User: The target is ribosomal protein S13 from Endopterygota.

Target sequence: MKAMGLAPDLPEDLYYLIKKAVAMRKHLERNRKDKDSKFRLMLVESRIHRLTRYYKTKSVLPPNWKYESSTASALVA

Starting antibody Fv, numbered sequentially along each chain: VH: EVKLDETGGGLVQPGRPMKLSCVASGFDFTIYTMNWVRQSPEKGLEWVAQITHILFGYETYYSDSVKGRFTISRDDSKSSVYLQMNNLRVEDMGIYYCTGSNFGREYWGQGTSVTVSS VL: DVVMTQTPLSLPVSLGDQASISCRSSQSVLAANGTNYLRWYLQKPGQSPKVLIYKASNRASGVPDRFSGSGSGTDFTLKISRVEAEDLGVYFCSQGLYYPITFGGGTKLEIK

Computed backbone of the complex, before any changes:
Amino acid sequence: MKAMGLAPDLPEDLYYLIKKAVAMRKHLERNRKDKDSKFRLMLVESRIHRLTRYYKTKSVLPPNWKYESSTASALVA
Amino acid sequence: EVKLDETGGGLVQPGRPMKLSCVASGFDFTIYTMNWVRQSPEKGLEWVAQITHILFGYETYYSDSVKGRFTISRDDSKSSVYLQMNNLRVEDMGIYYCTGSNFGREYWGQGTSVTVSS
Amino acid sequence: DVVMTQTPLSLPVSLGDQASISCRSSQSVLAANGTNYLRWYLQKPGQSPKVLIYKASNRASGVPDRFSGSGSGTDFTLKISRVEAEDLGVYFCSQGLYYPITFGGGTKLEIK
């Protein structure tokens, strides 16, 4: 017996934050000295981590789910 | 406009393999969990296999009736999901649908027919 | 496996009538997070199934508001407030909480 839906839904707000972070990381690969974008990326990633904890508390995300920027970079920004 | 296009079905003898393909368009395939579901007059709708997406680790799950014989896989660069079916049996015949879900959305293809006949 | 039992098997109606279809699961499909992993589908003749309702009560995009889903746990109902000709076909419920994912046997909605 194993609990699983036809898909666990990735929350849409979390998904869009992840896409934003990926786009900012791609920008920073070309513009390594852009300190403003580095700071904004830190803020976006902080929101991703907080929202992840919230959704884990609500059992919306699996407890072992993690945001990893390397894995997320495969997403189209 | 969302489309899921299944191909690869047809007539096959028992014991032989067949590979189904499903090509997606019109949505971000990389974050959709994909399933194969089959339909026959005798058994109705029957879930076959599932593969999760990149953010959930590409985990695979199978119904007991196909475990060890079928393999689900995906290629995100081609927006495609596959079902490799080995050692086909008469009870495997039916219409095979490719389905995808996320964000409260669910898409189904038109289906591809699999006939297993000696 | 979670068995999904639909009643009735066939439901003749006149256009404009209300229709009500029942789905009962052998185990609760209410998850710890408060979500019922119950879907309703319509399969029109010659077509693949299309989702109408997800999470027991949420209408899928593009589904008219004459369709409503209700229930929790093991007992679920799909209602169509005013049946139209385009609503004819076979309705399926499905649970997605436990593997294997399972479907009901279907309810054929037909005129007269």
């Amino acid at each position: 017996m194993k609990a699983m839906g036809l898909a666990p839904d990735l929350p849409e707000d979390l998904y869009y934050l992840i896409k934003k972070a990926v786009a900012m990381r791609k920008h920073l690969e070309r513009n390594r000295k852009d300190k403003d974008s580095k700071f904004r990326l830190m803020l976006v990633e902080s929101r991703i981590h907080r929202l992840t904890r919230y959704y884990k508390t609500k059992s919306v995300l699996p407890p072992n789910w993690k945001y990893e920027s390397s894995t997320a970079s495969a997403l189209v920004a | 406009e969302v489309k899921l296009d299944e191909t690869g079905g047809g007539l096959v003898q028992p014991g032989r393999p067949m590979k189904l393909s499903c090509v997606a368009s019109g949505f971000d395939f990389t974050i959709y969990t994909m399933n194969w579901v089959r339909q026959s007059p005798e058994k109705g709708l029957e879930w076959v296999a599932q593969i999760t997406h990149i953010l959930f680790g590409y985990e695979t799950y199978y119904s007991d009736s196909v475990k060890g014989r079928f393999t689900i896989s995906r290629d995100d660069s081609k927006s495609s999901v596959y079902l490799q079916m080995n050692n086909l049996r008469v009870e495997d015949m039916g219409i095979y649908y490719c389905t995808g879900s996320n964000f409260g959305r669910e898409y189904w293809g038109q289906g591809t027919s699999v006939t297993v006949s000696s | 496996d979670v068995v999904m039992t639909q009643t009735p098997l066939s439901l003749p109606v006149s256009l404009g009538d209300q229709a009500s279809i029942s789905c009962r699961s052998s185990q609760s499909v209410l998850a710890a997070n408060g979500t019922n992993y119950l879907r309703w589908y319509l399969q029109k003749p010659g077509q693949s199934p299309k989702v109408l309702i997800y999470k027991a009560s949420n209408r899928a995009s593009g589904v008219p508001d004459r369709f409503s889903g209700s229930g929790s746990g093991t007992d679920f109902t799909l209602k169509i407030s005013r049946v139209e000709a385009e609503d004819l076909g076979v309705y399926f419920c499905s649970q997605g909480l436990y593997y294997p994912i399972t479907f009901g046997g279907g309810t054929k909605l037909e005129i007269k």

All structures and binding outcomes here come from computation, not experiment.

What does VH N35I + N102S + F103Y with VL Y37L do?

Expert: The modelled interaction gets much weaker. In the starting design, VH Asn35 and Asn102 hydrogen-bond to the target backbone at Leu6 and Leu10, VH Phe103 rests against target Glu12 and Tyr15, and VL Tyr37 makes no lasting contact. Isoleucine cannot form the bond to Leu6, which may contribute, but the variant has no reliable pose to check.

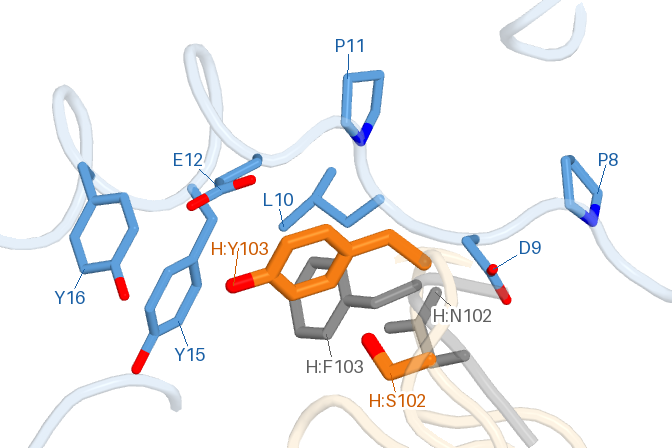
VH F103Y + N102S near target Leu10, Glu12 and Tyr15, with old side chains gray, new ones orange and target residues blue. Dashes in these pictures mark polar contacts in a single prediction; only those that persist from model to model count as bonds in the text.

User: And VH G104N with VL L97I + Y99M + I101L?

Expert: The modelled interaction is essentially unchanged, so the starting design remains the reference. VH Asn104 keeps the backbone hydrogen bond to target Asp9, and VL Leu101 still meets target Leu6. The backbone bond from VL 97 moves from target Met4 to Gly5, while VL 99 trades target Lys2 and Met4 for Gly5.

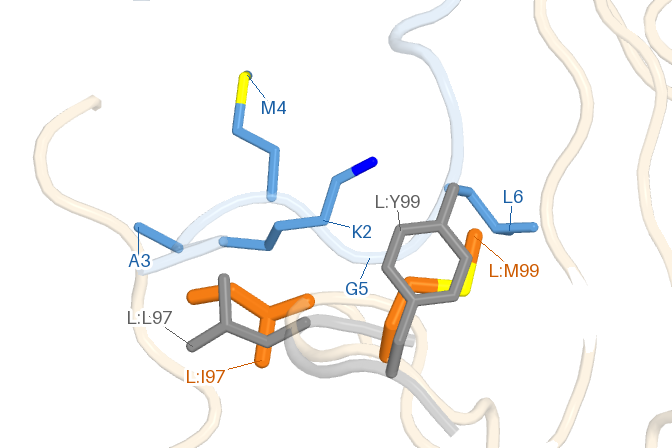
VL Y99M + L97I beside target Lys2 through Leu6.

User: What about VH I31L with VL Y99L?

Expert: This pair weakens the modelled interaction. VH Ile31 originally lies against target Tyr15, and VL Tyr99 against target Lys2 and Met4. Leucine branches differently from isoleucine and lacks tyrosine's flat ring, so either fit could suffer, but no dependable pose shows which.

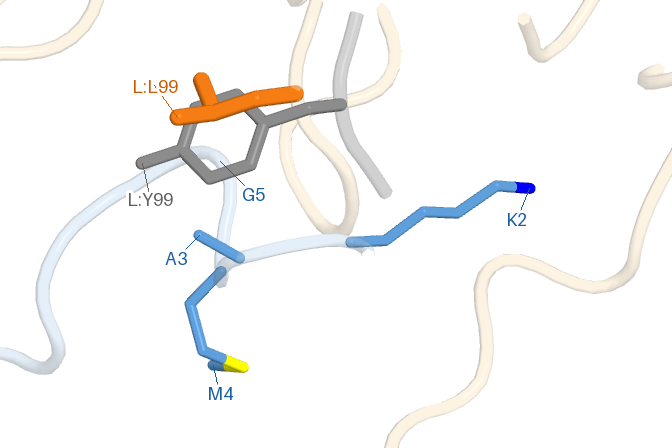
VL Y99L beside target Lys2, Ala3, Met4 and Gly5.

User: How does VH F103E with VL G96L fare?

Expert: The modelled interaction is far weaker, and the binder's placement becomes uncertain. VH Glu103 would put a negative charge near target Glu12 and remove the ring against target Tyr15. VL Leu96 adds bulk where glycine bonds, backbone to backbone, with target Gly5. Either could be responsible.

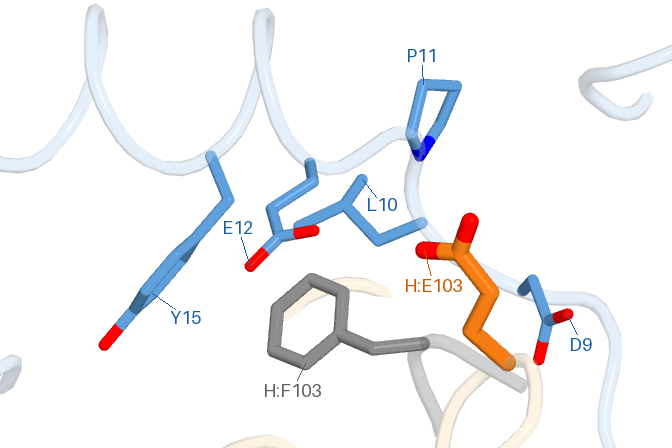
VH F103E laid onto the earlier design's pose, near target Glu12 and Tyr15.

User: What happens with VH N102Q?

Expert: The modelled interaction gets stronger, and this variant becomes the reference. Glutamine keeps the hydrogen bond to the target's Leu10 backbone and also packs against Asp9 and Leu10, probably helped by its extra methylene. VH Leu55 and Phe103 now reach that leucine too, and VL Tyr99 bonds to the target's Gly5 backbone, although VH Phe56 loses target Pro62.

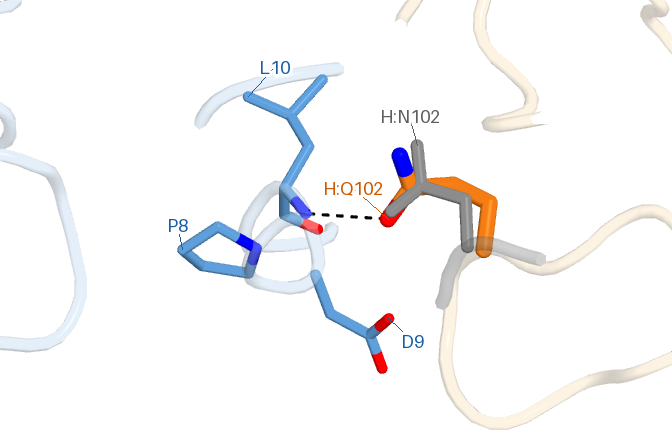
VH N102Q beside target Pro8, Asp9 and Leu10.

User: And VH T30I with VL Y99S?

Expert: Together they strengthen the modelled interaction, and both carry forward. VH Thr30 only grazes target Leu75, whereas isoleucine settles against Ala74, a nonpolar match on that helix. VL 99 gives up target Ala3, Met4 and Gly5 for Leu6. VH Ile31 gains target Leu10 and VH Phe56 regains Pro62, while VH Thr33 and VL Gly96 lose their holds on target Ala7 and Gly5. Neither substitution can be credited separately.

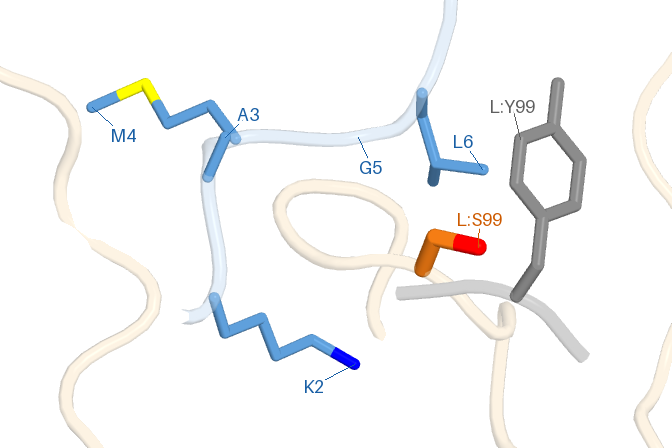
VL Y99S beside target Lys2 through Leu6.

User: What does VH D28E with VL A32R do?

Expert: A stronger modelled interaction makes this the new reference. VH Glu28 retains aspartate's hydrogen bond to target Tyr15, lies against that residue and forms a salt bridge with target Lys19. VL Arg32 merely brushes target Ser59, where alanine had no stable contact. The longer acid's reach is the likelier explanation, though it is not tested alone.

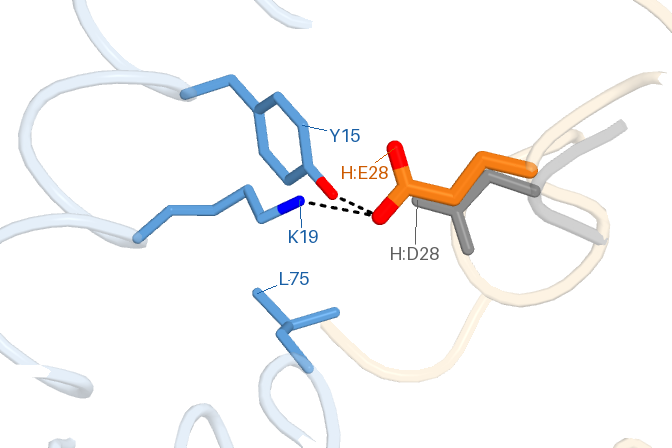
VH D28E with target Tyr15, Lys19 and Leu75.

User: How about VH E28S + F56V?

Expert: The modelled interaction weakens sharply, leaving no trustworthy pose. Serine lacks the length and charge with which VH Glu28 engages target Tyr15 and Lys19. Valine is probably too small to replace VH Phe56, which nestles among target Ala7, Pro8, Leu10, Leu61, Pro62 and Trp65.

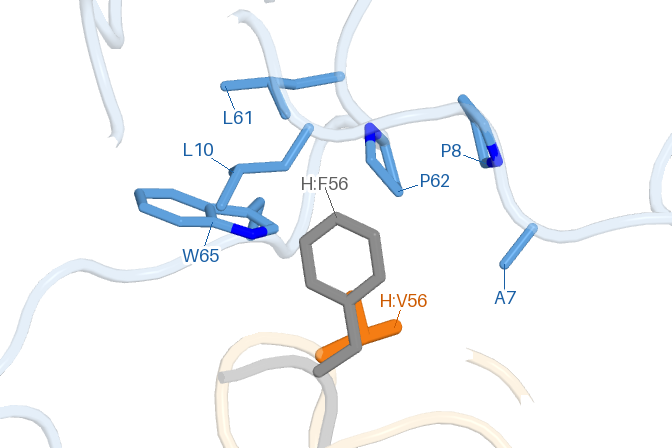
VH F56V among target Pro8, Leu10, Leu61, Pro62 and Trp65.

User: And VH I31V + Q102M with VL Y98E + S99F?

Expert: Here the modelled interaction gets weaker. VH Val31 keeps target Tyr15 but loses Leu10. VH Met102 still touches target Leu10, without glutamine's hydrogen bond or its Asp9 contact. VL Glu98 largely abandons the target's N-terminus, while VL Phe99 moves from target Gly5 to Lys2 and Ala3. VH Phe103 also loses target Leu10, and VH Gln50 its bond to the Ala7 backbone. A looser grip around Leu10 may explain the decline.

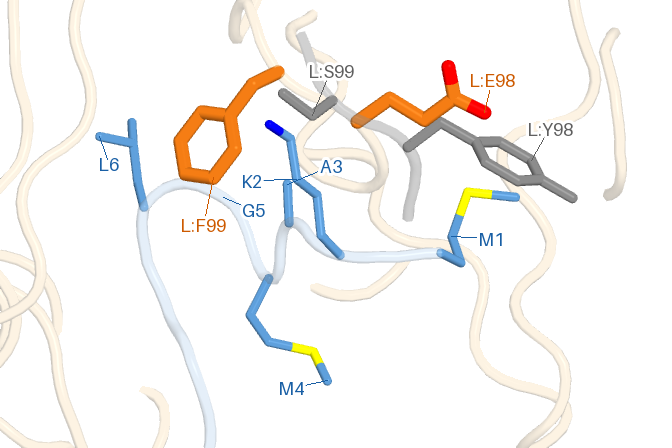
VL S99F + Y98E beside target Met1 through Leu6.

User: What comes of VH F103H with VL Y98Q?

Expert: The result is a much weaker modelled interaction, with no settled pose. Histidine is smaller and more polar than VH Phe103, so it may suit the surface of target Leu10, Glu12 and Tyr15 poorly. Glutamine also removes the ring that VL Tyr98 lays against target Met1, Lys2 and Ala3.

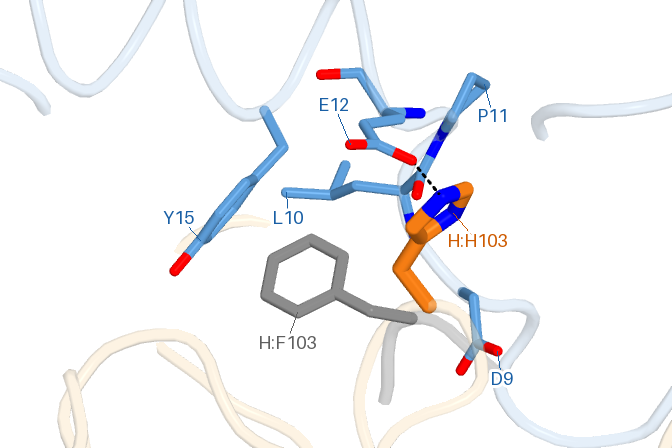
VH F103H near target Leu10, Glu12 and Tyr15.

User: What about VH E28N + G104V?

Expert: The modelled interaction gets far weaker, and the pose is unresolved. Neutral VH Asn28 cannot make the salt bridge to target Lys19. Valine's branching might also strain the VH 104 backbone that bonds to target Asp9, although asparagine is tolerated there in an earlier variant.

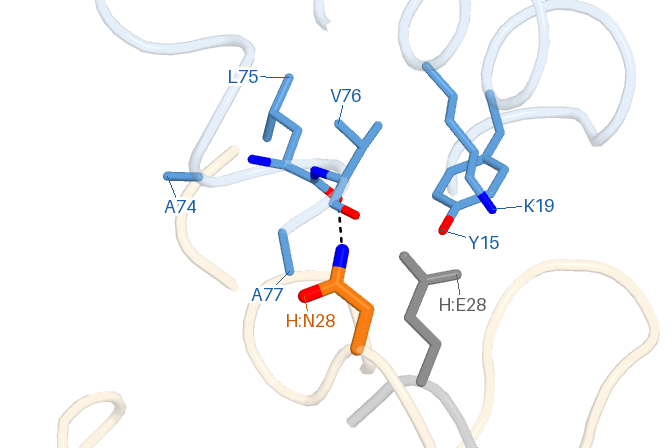
VH E28N near target Tyr15 and Lys19.

User: And VH I31L + L55V + F56L + F103I?

Expert: These weaken the modelled interaction greatly, and the binder shifts. VH Leu56 retains only target Ala7 and Pro62. VH Val55 loses its backbone bond to target Trp65 and its contacts with Ala72 and Leu75, resting on Leu10 and Trp65 instead. VH Leu31 and Ile103 both keep target Tyr15 but leave Leu10, reaching Ile18 and Tyr16 respectively. Staying hydrophobic appears insufficient when the shapes change.

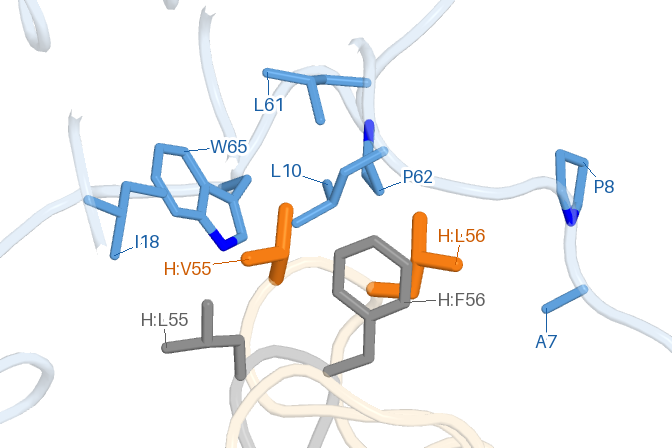
VH F56L + L55V near target Ala7, Leu10, Pro62 and Trp65.

User: How does VH F56L with VL R32Y compare with the reference?

Expert: Its modelled interaction is weaker. VL Tyr32 skims target Ser59 just as arginine does, but VH Leu56 holds only Pro62 of the target pocket that phenylalanine fills. That points to the lost ring as the likely cause. New contacts from VH Thr33 to target Ala7 and VH Leu55 to target Tyr15 do not appear to compensate.

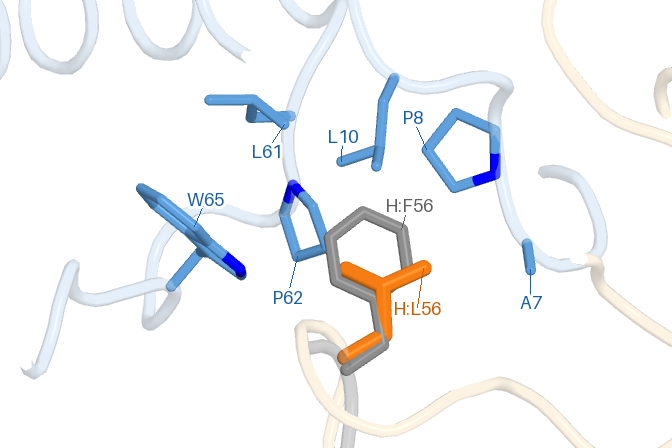
VH F56L among target Pro8, Leu10, Leu61, Pro62 and Trp65.

User: What does VH T33P + Q50L do?

Expert: The modelled interaction stays about level, and the reference stands. VH Pro33 sits more firmly on target Ala7, while VH Leu50 exchanges a hydrogen bond to the Ala7 backbone for nonpolar contact with Leu6 and Ala7. Target Asp9 gains a salt bridge with VL Lys55 but loses VH Gln102 and Gly104. The gains and losses plausibly cancel.

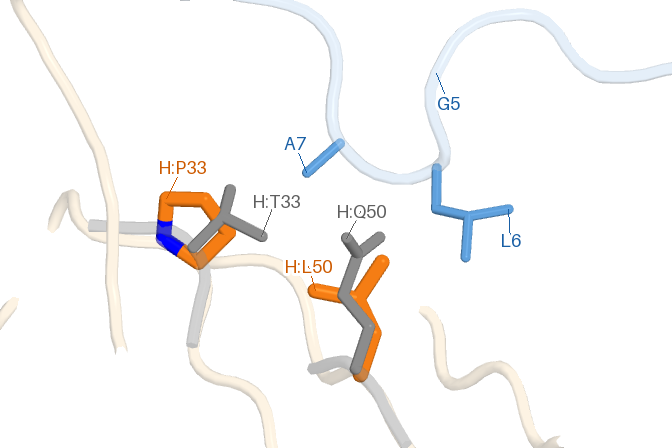
VH Q50L + T33P beside target Gly5, Leu6 and Ala7.

User: And VH Y58L + G104S with VL A31G + Y98Q?

Expert: The modelled interaction gets stronger, and all four join the reference. The contacts do not explain why. VH 58 and VL 31 have no persistent target contact before or after, and VH Ser104 keeps the backbone bond to target Asp9. VL Gln98 lets go of target Met1, Lys2 and Ala3, and VL Ser99 loses Gly5. Since Y98Q is tolerated here, the earlier loss with VH F103H more likely comes from the histidine.

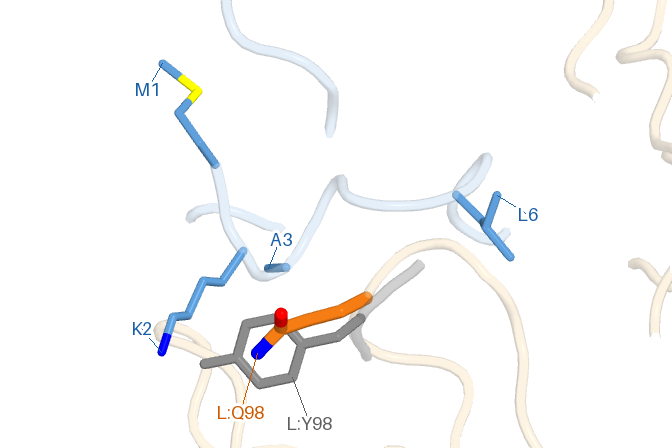
VL Y98Q near target Met1, Lys2, Ala3 and Leu6.

User: What happens with VH F56L + F103K?

Expert: This makes the modelled interaction far weaker, with no reliable placement. One aromatic ring leaves the target pocket around Leu61 and Trp65, and the other leaves target Leu10, Glu12 and Tyr15. Lysine could in principle pair with Glu12, but nothing suggests that this offsets the lost packing.

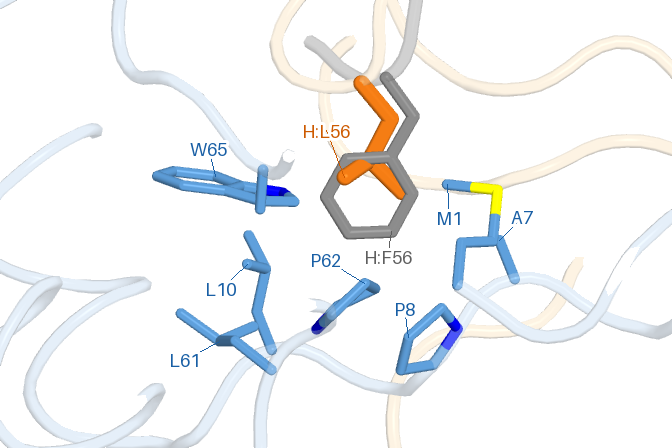
VH F56L near target Leu10, Leu61, Pro62 and Trp65.

User: How about VH F56K + S104G + R105N with VL L97F?

Expert: Compared with the reference, the modelled interaction is much weaker. VH Lys56 only grazes target Pro62 and Trp65, as might be expected of a charge at a hydrophobic pocket. VH Gly104 keeps the bond to target Asp9, VH Asn105 loses arginine's faint touch on Glu12, and VL Phe97 moves from the edge of target Gly5 and Leu6 onto Ala3. VH Gln50 also loses its bond to target Ala7.

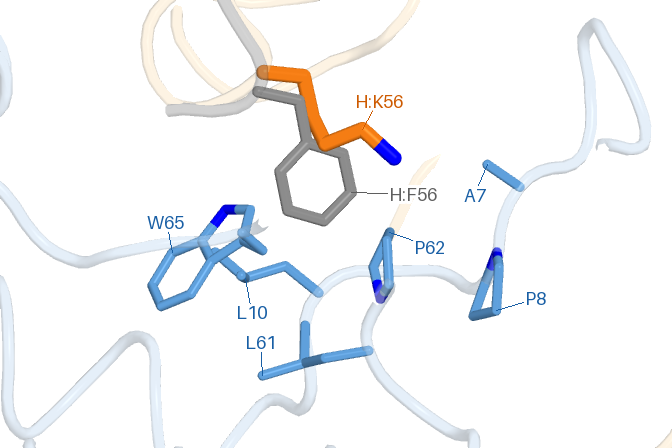
VH F56K among target Leu10, Leu61, Pro62 and Trp65.

User: And VH I31F + L55Y?

Expert: The modelled interaction weakens greatly. In the reference, VH Ile31 fits against target Leu10 and Tyr15, while VH Leu55 contacts target Ala72 and Leu75 and bonds through its backbone to Trp65. Aromatic rings may crowd these sites, but the pose is too uncertain to confirm that.

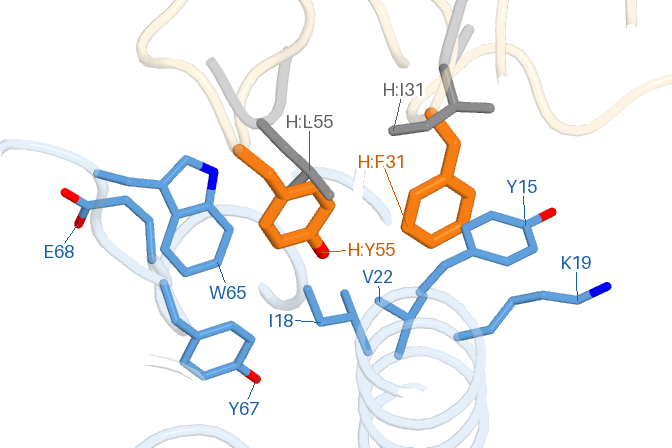
VH L55Y + I31F near target Tyr15, Ile18 and Trp65.

User: Which design is best overall, and what does this target want?

Expert: The best carries VH D28E + T30I + Y58L + N102Q + G104S with VL A31G + A32R + Y98Q + Y99S. Its modelled interaction is far stronger than the starting design's, and its interface is confidently predicted.

Final sequence: VH: EVKLDETGGGLVQPGRPMKLSCVASGFEFIIYTMNWVRQSPEKGLEWVAQITHILFGLETYYSDSVKGRFTISRDDSKSSVYLQMNNLRVEDMGIYYCTGSQFSREYWGQGTSVTVSS VL: DVVMTQTPLSLPVSLGDQASISCRSSQSVLGRNGTNYLRWYLQKPGQSPKVLIYKASNRASGVPDRFSGSGSGTDFTLKISRVEAEDLGVYFCSQGLQSPITFGGGTKLEIK

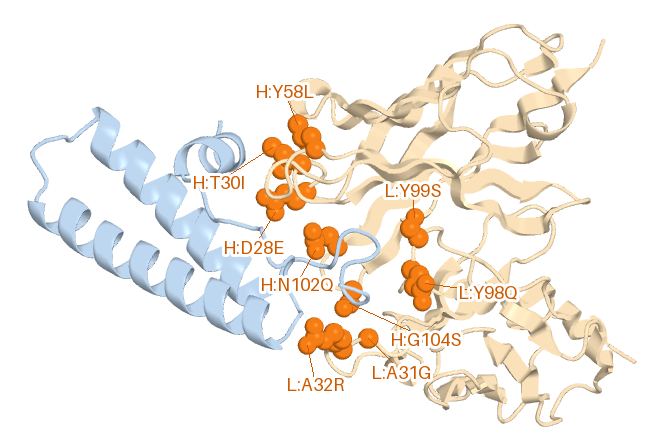
The final complex, with the target pale blue, the binder pale orange and side chains that differ from the start as orange spheres.

The predictions favor close packing around target Leu10 and Tyr15. That means phenylalanine at VH 56, in the pocket running from target Ala7 and Pro8 to Leu61, Pro62 and Trp65, with phenylalanine at VH 103 and isoleucine at VH 31. VH Ile30 and Leu55 cover target Leu75, while VL Ser99 and Ile101 meet target Leu6.

The favored polar side chains have reach: glutamine at VH 102 for the target's Leu10 backbone, the only substitution tested alone, and glutamate at VH 28 for target Tyr15 and Lys19. The VH 104 backbone bonds to target Asp9, and VL Asn33 to the target's Ser59 backbone. Packing on the target's extreme N-terminus appears dispensable.

The predictions argue against smaller or charged residues at VH 56, replacing VH Phe103, reshaping VH Ile31 or Leu55, and short neutral residues at VH 28, although each warning rests on variants with several substitutions.